Interviewer: The target is Mitotic-spindle organizing protein 1, with this sequence: MSSREDRLSSAQQTLDTLFDLSQLLNTGLDRETLATCVELIERGTNPEALAAVVQEMRKEKAGLARES

The starting minibinder has this sequence: NPGKQNLIDQLRDIIRISKALGYLLAAFIDMEKDPKEKERKKRENKKVMGLILDRAEALIEKAKAIPDDEFAGVEEELKEELQEILSAVPEVN

This is the structural model for those sequences.
Amino acid sequence: MSSREDRLSSAQQTLDTLFDLSQLLNTGLDRETLATCVELIERGTNPEALAAVVQEMRKEKAGLARES
Amino acid sequence: NPGKQNLIDQLRDIIRISKALGYLLAAFIDMEKDPKEKERKKRENKKVMGLILDRAEALIEKAKAIPDDEFAGVEEELKEELQEILSAVPEVN
């Protein structure tokens, strides 16, 4: 019974830890995007294609911030 | 031993998630245009991922090596080791 809670908690902590790494590497990714990317990669999505899509989203977000 | 299997399953989750994100971050780093910054990011990604993966795999083997009837006596110590793995990134910065 508690094993499911432990596994959910450790998975959440793993994502938090790797989100910190992502910030240190200046990826600009938010935590929810990282979690989604994990699911997609585990389902077979090509990591290089996924990174390219995310980078385009990052460029759009930076462009919007500059227009203000 | 259910406690032992639970710990091992948590560590396998850590390994699985870390590998997926390691591939993602490596792909993101490959898009870096500054060669010095690209190499720095590659080194940091590999260092942090190596620490997590090596420690998680070692802890799995350590847990497997402990007899089931002795596991309850060390379970809390092993849970603390798992938490230390999950704290690895603050040491990078």
């Amino acid at each position: 019974m508690s094993s499911r809670e432990d596994r959910l908690s450790s998975a959440q902590q793993t994502l938090d830890t790797l989100f910190d790494l992502s910030q240190l590497l200046n990826t600009g990714l938010d935590r929810e995007t990282l979690a989604t990317c994990v699911e997609l990669i585990e389902r077979g999505t090509n990591p290089e294609a996924l990174a390219a899509v995310v980078q385009e989203m990052r460029k759009e977000k930076a462009g919007l911030a500059r227009e203000s | 031993n259910p406690g032992k299997q639970n710990l091992i399953d948590q560590l396998r989750d850590i390994i699985r998630i870390s590998k997926a994100l390691g591939y993602l971050l490596a792909a993101f780093i490959d898009m870096e245009k500054d060669p010095k910054e690209k190499e720095r990011k590659k080194r940091e990604n590999k260092k942090v991922m190596g620490l997590i993966l090596d420690r998680a795999e070692a802890l799995i083997e350590k847990a497997k090596a402990i007899p089931d009837d002795e596991f309850a006596g060390v379970e809390e110590e092993l849970k603390e080791e798992l938490q230390e793995i999950l704290s690895a990134v603050p040491e990078v910065n």

Where do they meet?

Designer: Along a mostly helical surface of the target. Binder helix 1 runs from the target's R7, across hydrophobic residues such as L18, V38 and I41, to A51 and V54. Helices 2 and 3 cover the stretch from the target's Q13 to L25. All structures and binding effects here are computed, not measured, and may be mistaken.

Interviewer: What does D to K at position 13 do?

Designer: It is expected to reduce affinity sharply. D13, in binder helix 1, forms a salt bridge with the target's R7. Lysine instead rests against the target's A11, and probably repels the arginine. The parent sequence stays.

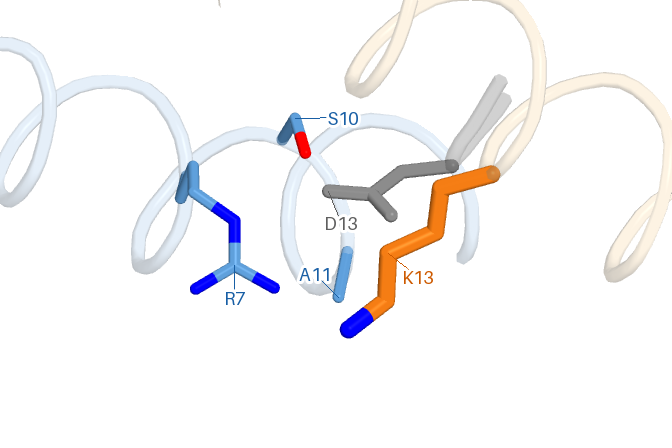
D to K at position 13 near the target's R7, S10 and A11, with the old side chain gray, the new one orange and target residues blue. These views use one predicted model apiece and draw its polar contacts as dashes; the text goes by what most predictions agree on, which may be fewer bonds.

Interviewer: And D to T at position 9?

Designer: Affinity is expected to fall, so we drop it. One helical turn away, the binder's D9 also pairs with the target's R7. Threonine keeps the touch but cannot form the salt bridge, suggesting that charge matters here.

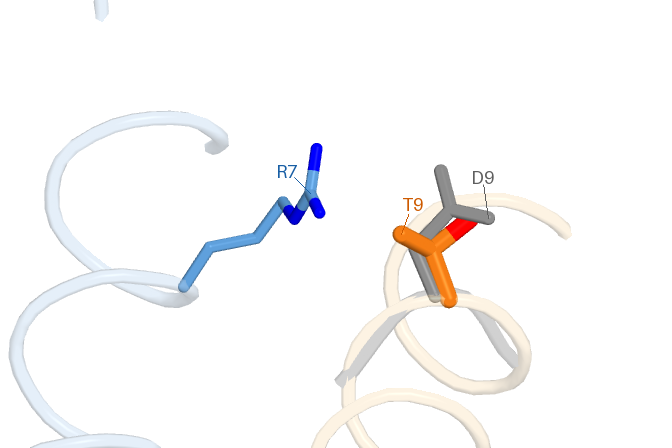
D to T at position 9 beside the target's R7.

Interviewer: How about L to Y at position 24 with L to R at position 25?

Designer: That mutant is expected to reduce affinity greatly and is discarded. These helix 1 leucines cover hydrophobic target residues: position 24 meets C37, I41, L50 and A51, and position 25 meets L21, S22 and L25. The binder now docks differently, with tyrosine hydrogen bonding to the target's R58 and arginine to its L25 backbone. Polar groups may suit the original patch poorly, though neither mutation is isolated.

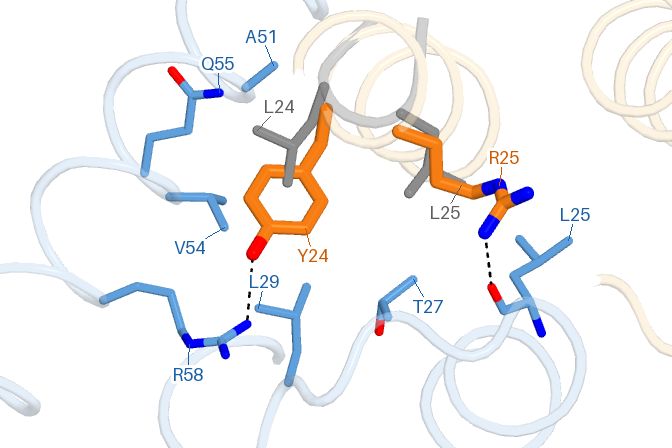
L to Y at position 24 and L to R at position 25 near the target's L25, V54 and R58, with the old binder laid onto the new pose.

Interviewer: What about S to D at position 18?

Designer: We expect reduced affinity and keep serine. In helix 1, it only grazes the target's T14 and L18. Aspartate brings a charge near that leucine, which is probably unfavorable, and the binder's L24, L25 and F28 each lose a contact.

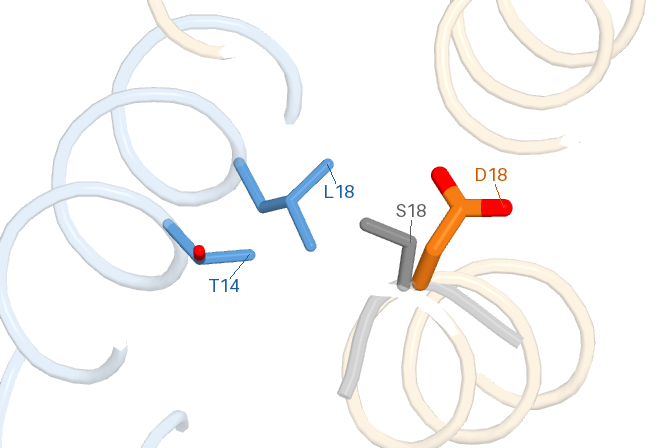
S to D at position 18 near the target's T14 and L18.

Interviewer: Take K to Q at position 41 with V to K at position 48.

Designer: A large reduction in affinity is expected, so neither stays. In binder helix 2, K41 hydrogen bonds to the target's L25 backbone and V48 lies against its L21. Glutamine finds no steady partner, the new lysine reaches for the target's L24 backbone, and the binder shifts. Either mutation could be responsible.

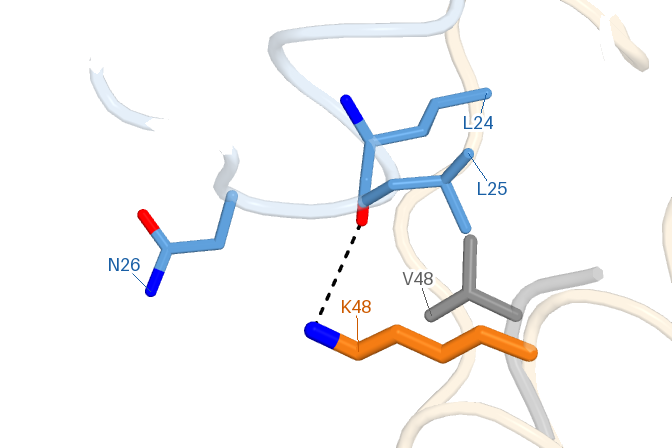
V to K at position 48 near the target's L24, L25 and N26, with the old binder laid onto the new pose.

Interviewer: And N to Q at position 6 with Y to L at position 23?

Designer: This helix 1 pair is expected to reduce affinity and is set aside. Glutamine keeps the hydrogen bond to the target's D6 but leaves its S3, while the binder's Q10 loses the target's D6 and R7. Leucine meets the target's P47 as tyrosine does. The losses cluster near position 6, but that doesn't settle the cause.

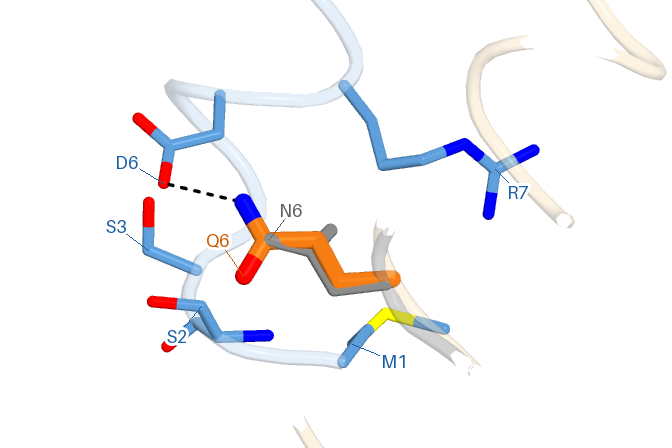
N to Q at position 6 near the target's S3, D6 and R7.

Interviewer: What happens with V to L at position 89?

Designer: Expected affinity hardly changes, and valine stays. From helix 3 it touches the target's T17, D20 and L21, whereas leucine just brushes T17. Those contacts may contribute little.

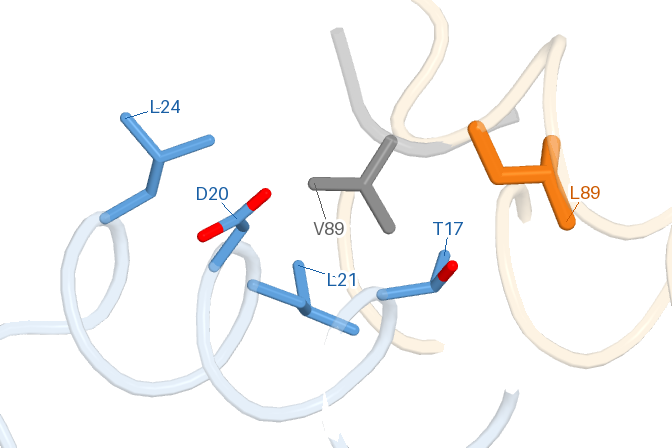
V to L at position 89 near the target's T17, D20 and L21.

Interviewer: And L to Y at position 21?

Designer: It is expected to leave affinity about the same, so it isn't adopted. This helix 1 leucine faces the target's L18, L34 and V38. Tyrosine keeps these and adds L15, while contacts elsewhere are both gained and lost. A ring apparently fits without helping.

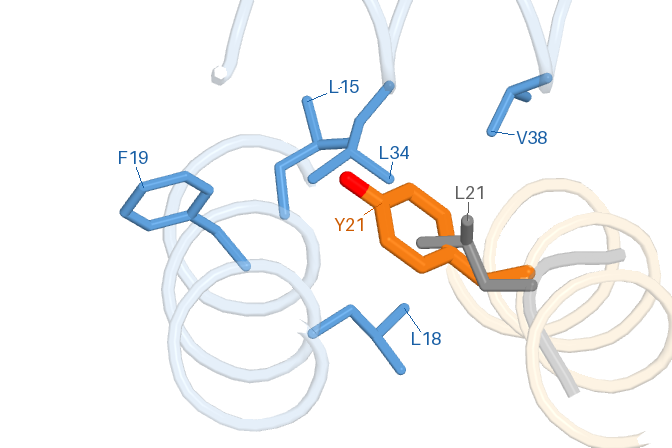
L to Y at position 21 among the target's L15, L18, L34 and V38.

Interviewer: What of Y to K at position 23 with P to D at position 90?

Designer: Together they are expected to enhance affinity, and this mutant becomes the parent sequence. Lysine still lies against the target's P47, and position 90, in helix 3, has no stable target contact before or after. The contacts don't explain the gain, and neither mutation can be credited alone.

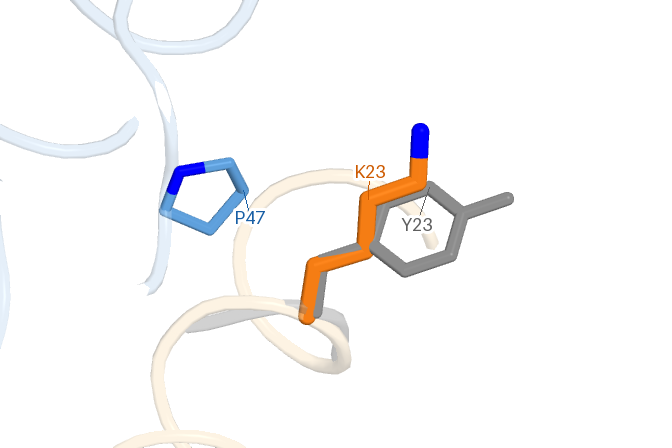
Y to K at position 23 beside the target's P47.

Interviewer: How about I to M at position 17 with L to R at position 21?

Designer: Affinity is expected to drop steeply, and we keep the parent sequence. In helix 1, I17 nestles among the target's A11, T14, L15 and V38, next to the hydrophobic patch facing position 21. Burying arginine there could be costly, but the mutant's placement is too uncertain to read contacts, and methionine may contribute.

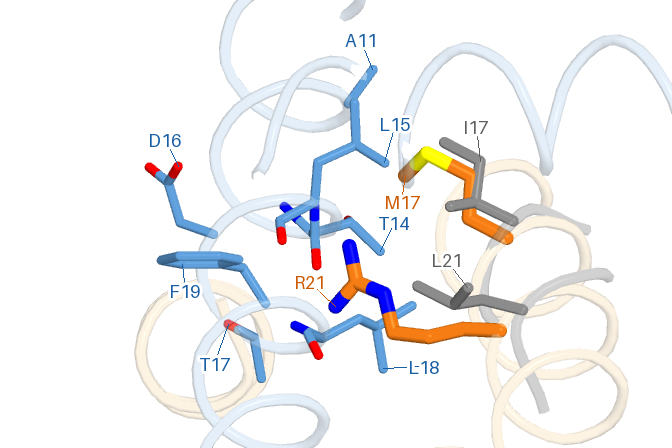
I to M at position 17 and L to R at position 21 near the target's A11, T14, L15 and L18, with the mutant laid onto the earlier pose.

Interviewer: What does V to K at position 48 do alone?

Designer: It too is expected to reduce affinity greatly, and is rejected. Lysine again abandons the target's L21 for its L24 backbone and L25. The binder shifts, and its N6 and D9 lose contacts. This mutation is enough to do the damage, probably by putting charge against a hydrophobic surface.

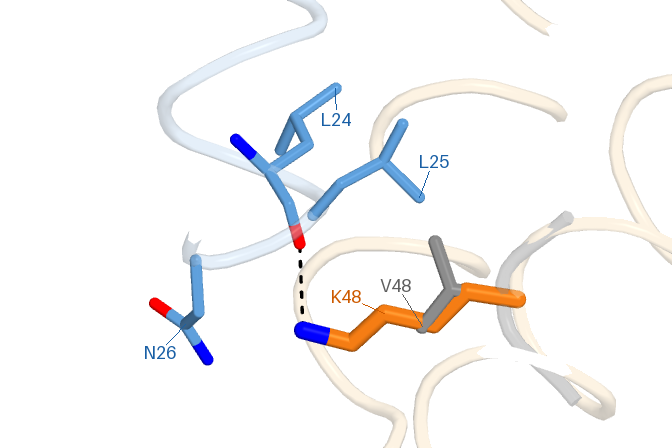
V to K at position 48 near the target's L24, L25 and N26, with the old binder laid onto the new pose.

Interviewer: And L to I at position 86?

Designer: Reduced affinity is expected, so leucine stays. In helix 3 it lies against the target's Q13 and T14, with a backbone hydrogen bond to T17. Isoleucine keeps that bond but trades T14 for S10. Branching close to the backbone may fit less well.

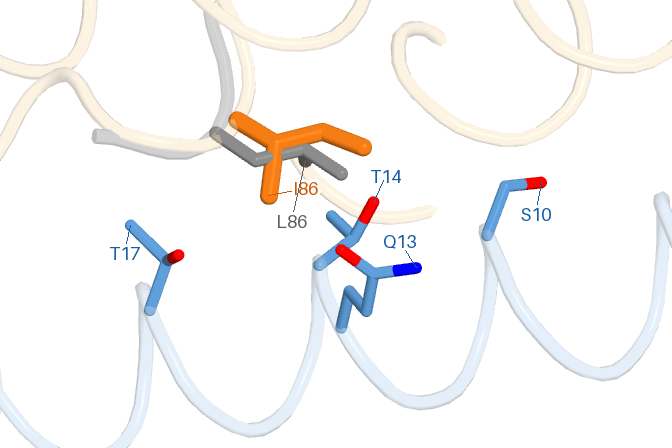
L to I at position 86 near the target's S10, Q13, T14 and T17.

Interviewer: Consider D to Q at position 13 with L to F at position 24.

Designer: We expect essentially unchanged affinity and retain the parent sequence. Both salt bridges to the target's R7 vanish, but glutamine hydrogen bonds to the backbone of its R7 and A11. Phenylalanine trades the target's I41 for L29 and V54. Each mutation may be tolerated, or their effects may cancel.

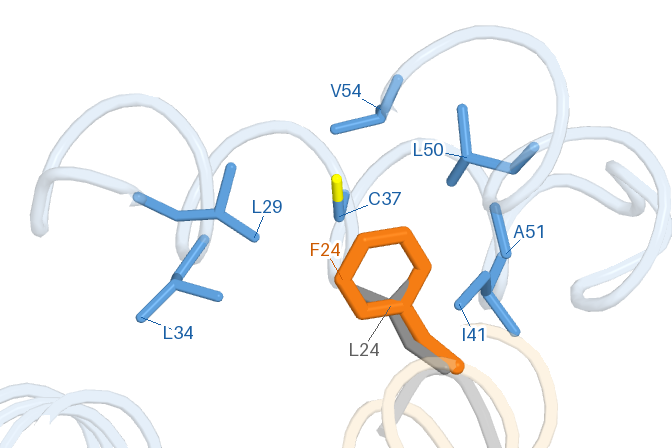
L to F at position 24 among the target's L29, C37, I41, L50, A51 and V54.

Interviewer: What about E to L at position 44 with L to F at position 86?

Designer: That pair is expected to enhance affinity and joins the parent sequence. In helix 2, E44 scarcely reaches the target's L21 and L25, whereas leucine settles against both and L24. Phenylalanine keeps the target's Q13, T14 and T17 and adds S10. Better nonpolar coverage plausibly outweighs a lost hydrogen bond from the binder's R40, though the credit can't be divided.

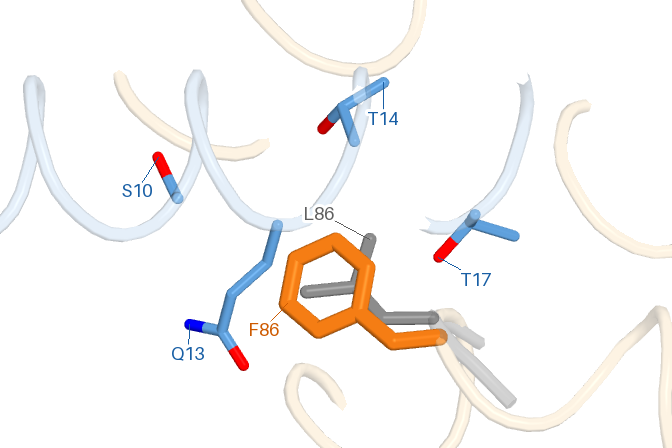
L to F at position 86 near the target's S10, Q13, T14 and T17.

Interviewer: And S to A at position 18?

Designer: No real change in affinity is expected, so serine remains. Alanine still skims the target's L18. Given the aspartate result, small uncharged residues seem to suit this spot.

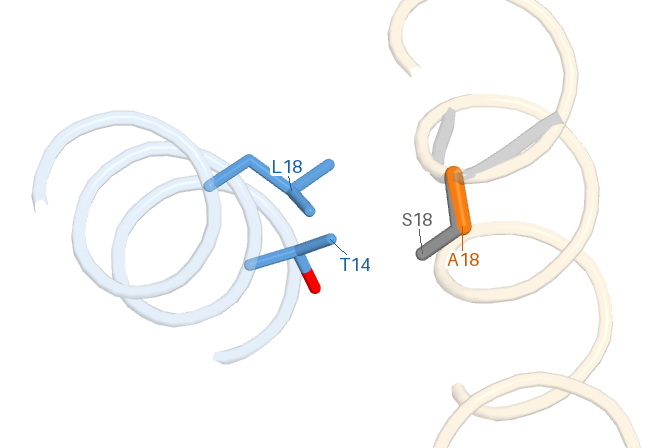
S to A at position 18 near the target's T14 and L18.

Interviewer: How does A to V at position 88 fare?

Designer: Expected affinity holds level, and we keep alanine. It has no lasting target contact from helix 3, and valine only brushes the target's T17, probably too lightly to matter.

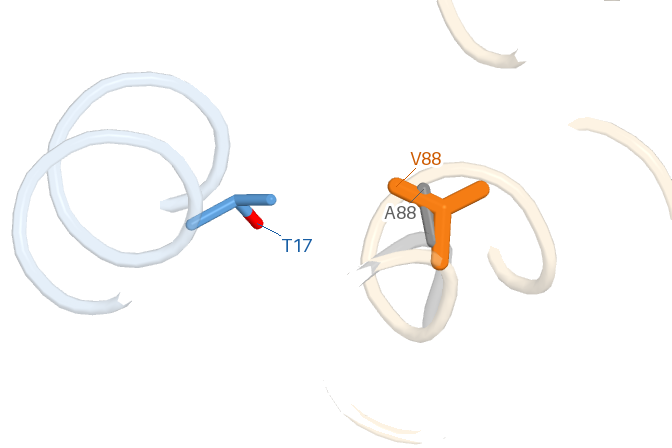
A to V at position 88 near the target's T17.

Interviewer: What about Q to L at position 83 with F to S at position 86?

Designer: These are expected to reduce affinity and aren't kept. The binder's Q83 hydrogen bonds to the target's Q13, and F86 covers the surface beside it. Neither replacement holds a steady contact, so helix 3 appears to lose a foothold.

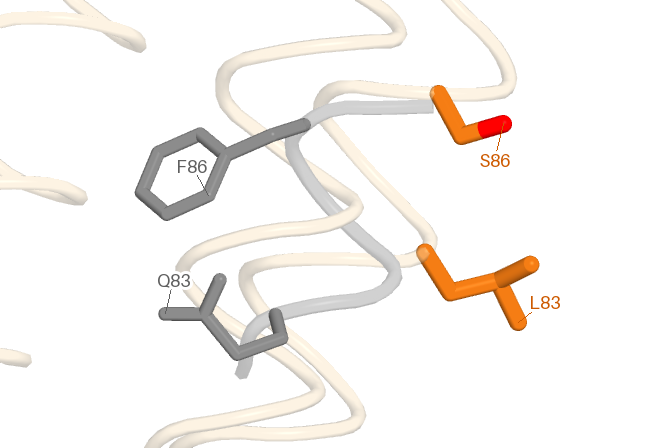
Q to L at position 83 and F to S at position 86, with the old binder laid onto the new pose and no target residue close enough to draw.

Interviewer: And L to G at position 21?

Designer: It is expected to enhance affinity and enters the parent sequence. Glycine loses the target's L34 and only grazes L18 and V38. The binder's I17 trades the target's V38 for L15, and its L24 loses L50 and A51. The helix may settle differently, but since tyrosine is tolerated, simple crowding is unconvincing. The contacts leave this gain unexplained.

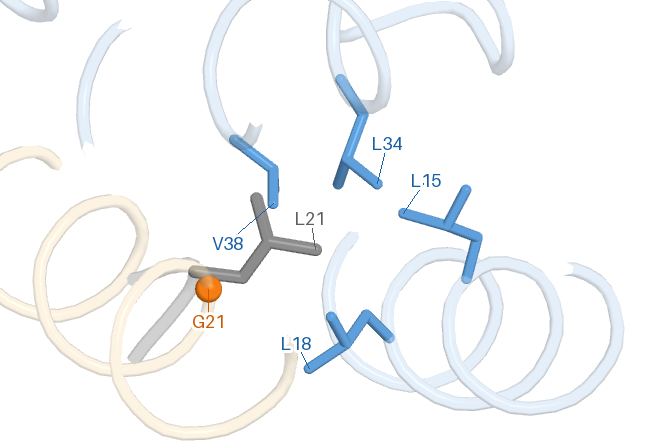
L to G at position 21 near the target's L15, L18, L34 and V38.

Interviewer: What does F to Y at position 86 do?

Designer: Affinity is expected to stay much the same, so phenylalanine remains. Tyrosine keeps the target's Q13, T14 and T17 and adds hydrogen bonds to S10. These may merely repay the cost of taking its hydroxyl out of water.

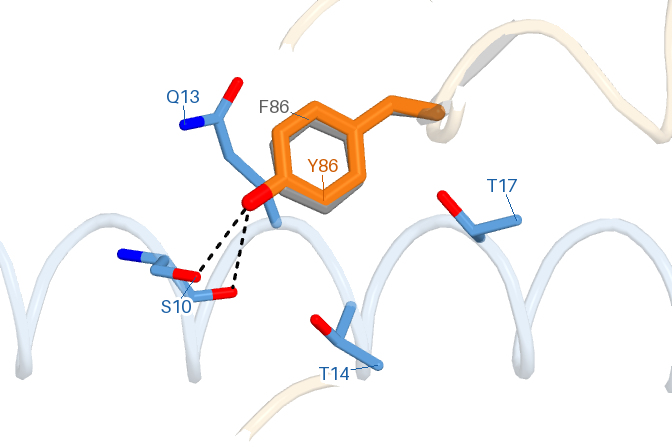
F to Y at position 86 near the target's S10, Q13, T14 and T17.

Interviewer: Which design comes out best?

Designer: The one carrying G21, K23, L44, F86 and D90. It is expected to enhance affinity greatly over the start, and its interface is modelled confidently. Its sequence is: NPGKQNLIDQLRDIIRISKAGGKLLAAFIDMEKDPKEKERKKRLNKKVMGLILDRAEALIEKAKAIPDDEFAGVEEELKEELQEIFSAVDEVN

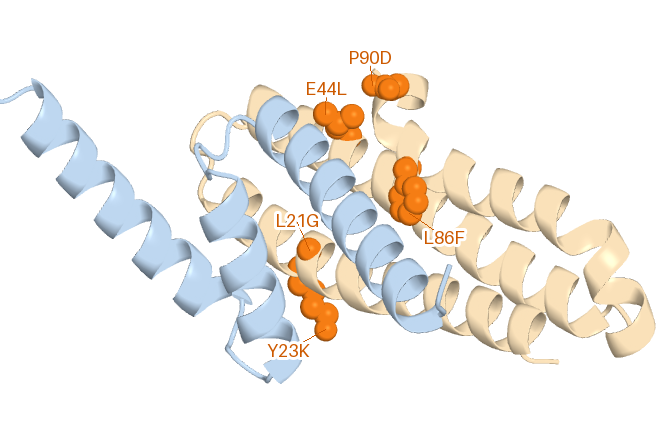
The final complex, with the target pale blue, the binder pale orange and side chains that differ from the start as orange spheres.

Interviewer: So what does this target want from a binder?

Designer: The predictions favor acidic residues at binder positions 9 and 13, facing the target's R7, although glutamine at 13 passes alongside phenylalanine at 24. They favor hydrophobic side chains at 17, 24 and 25 in helix 1, and at 44 and 48 over the target's L21 to L25 stretch. Position 86 does well with an aromatic ring against the target's Q13 and T14, position 18 with something small and neutral, and position 21 with glycine. K23 and D90 are supported only as a pair.

The predictions disfavor lysine at 13 or 48, aspartate at 18 and isoleucine at 86. Arginine at 21 or 25 and serine at 86 are also suspect, though each appears only with another mutation. Above all, the predictions favor keeping charge off the target's hydrophobic patches, and extra contacts alone don't ensure a gain.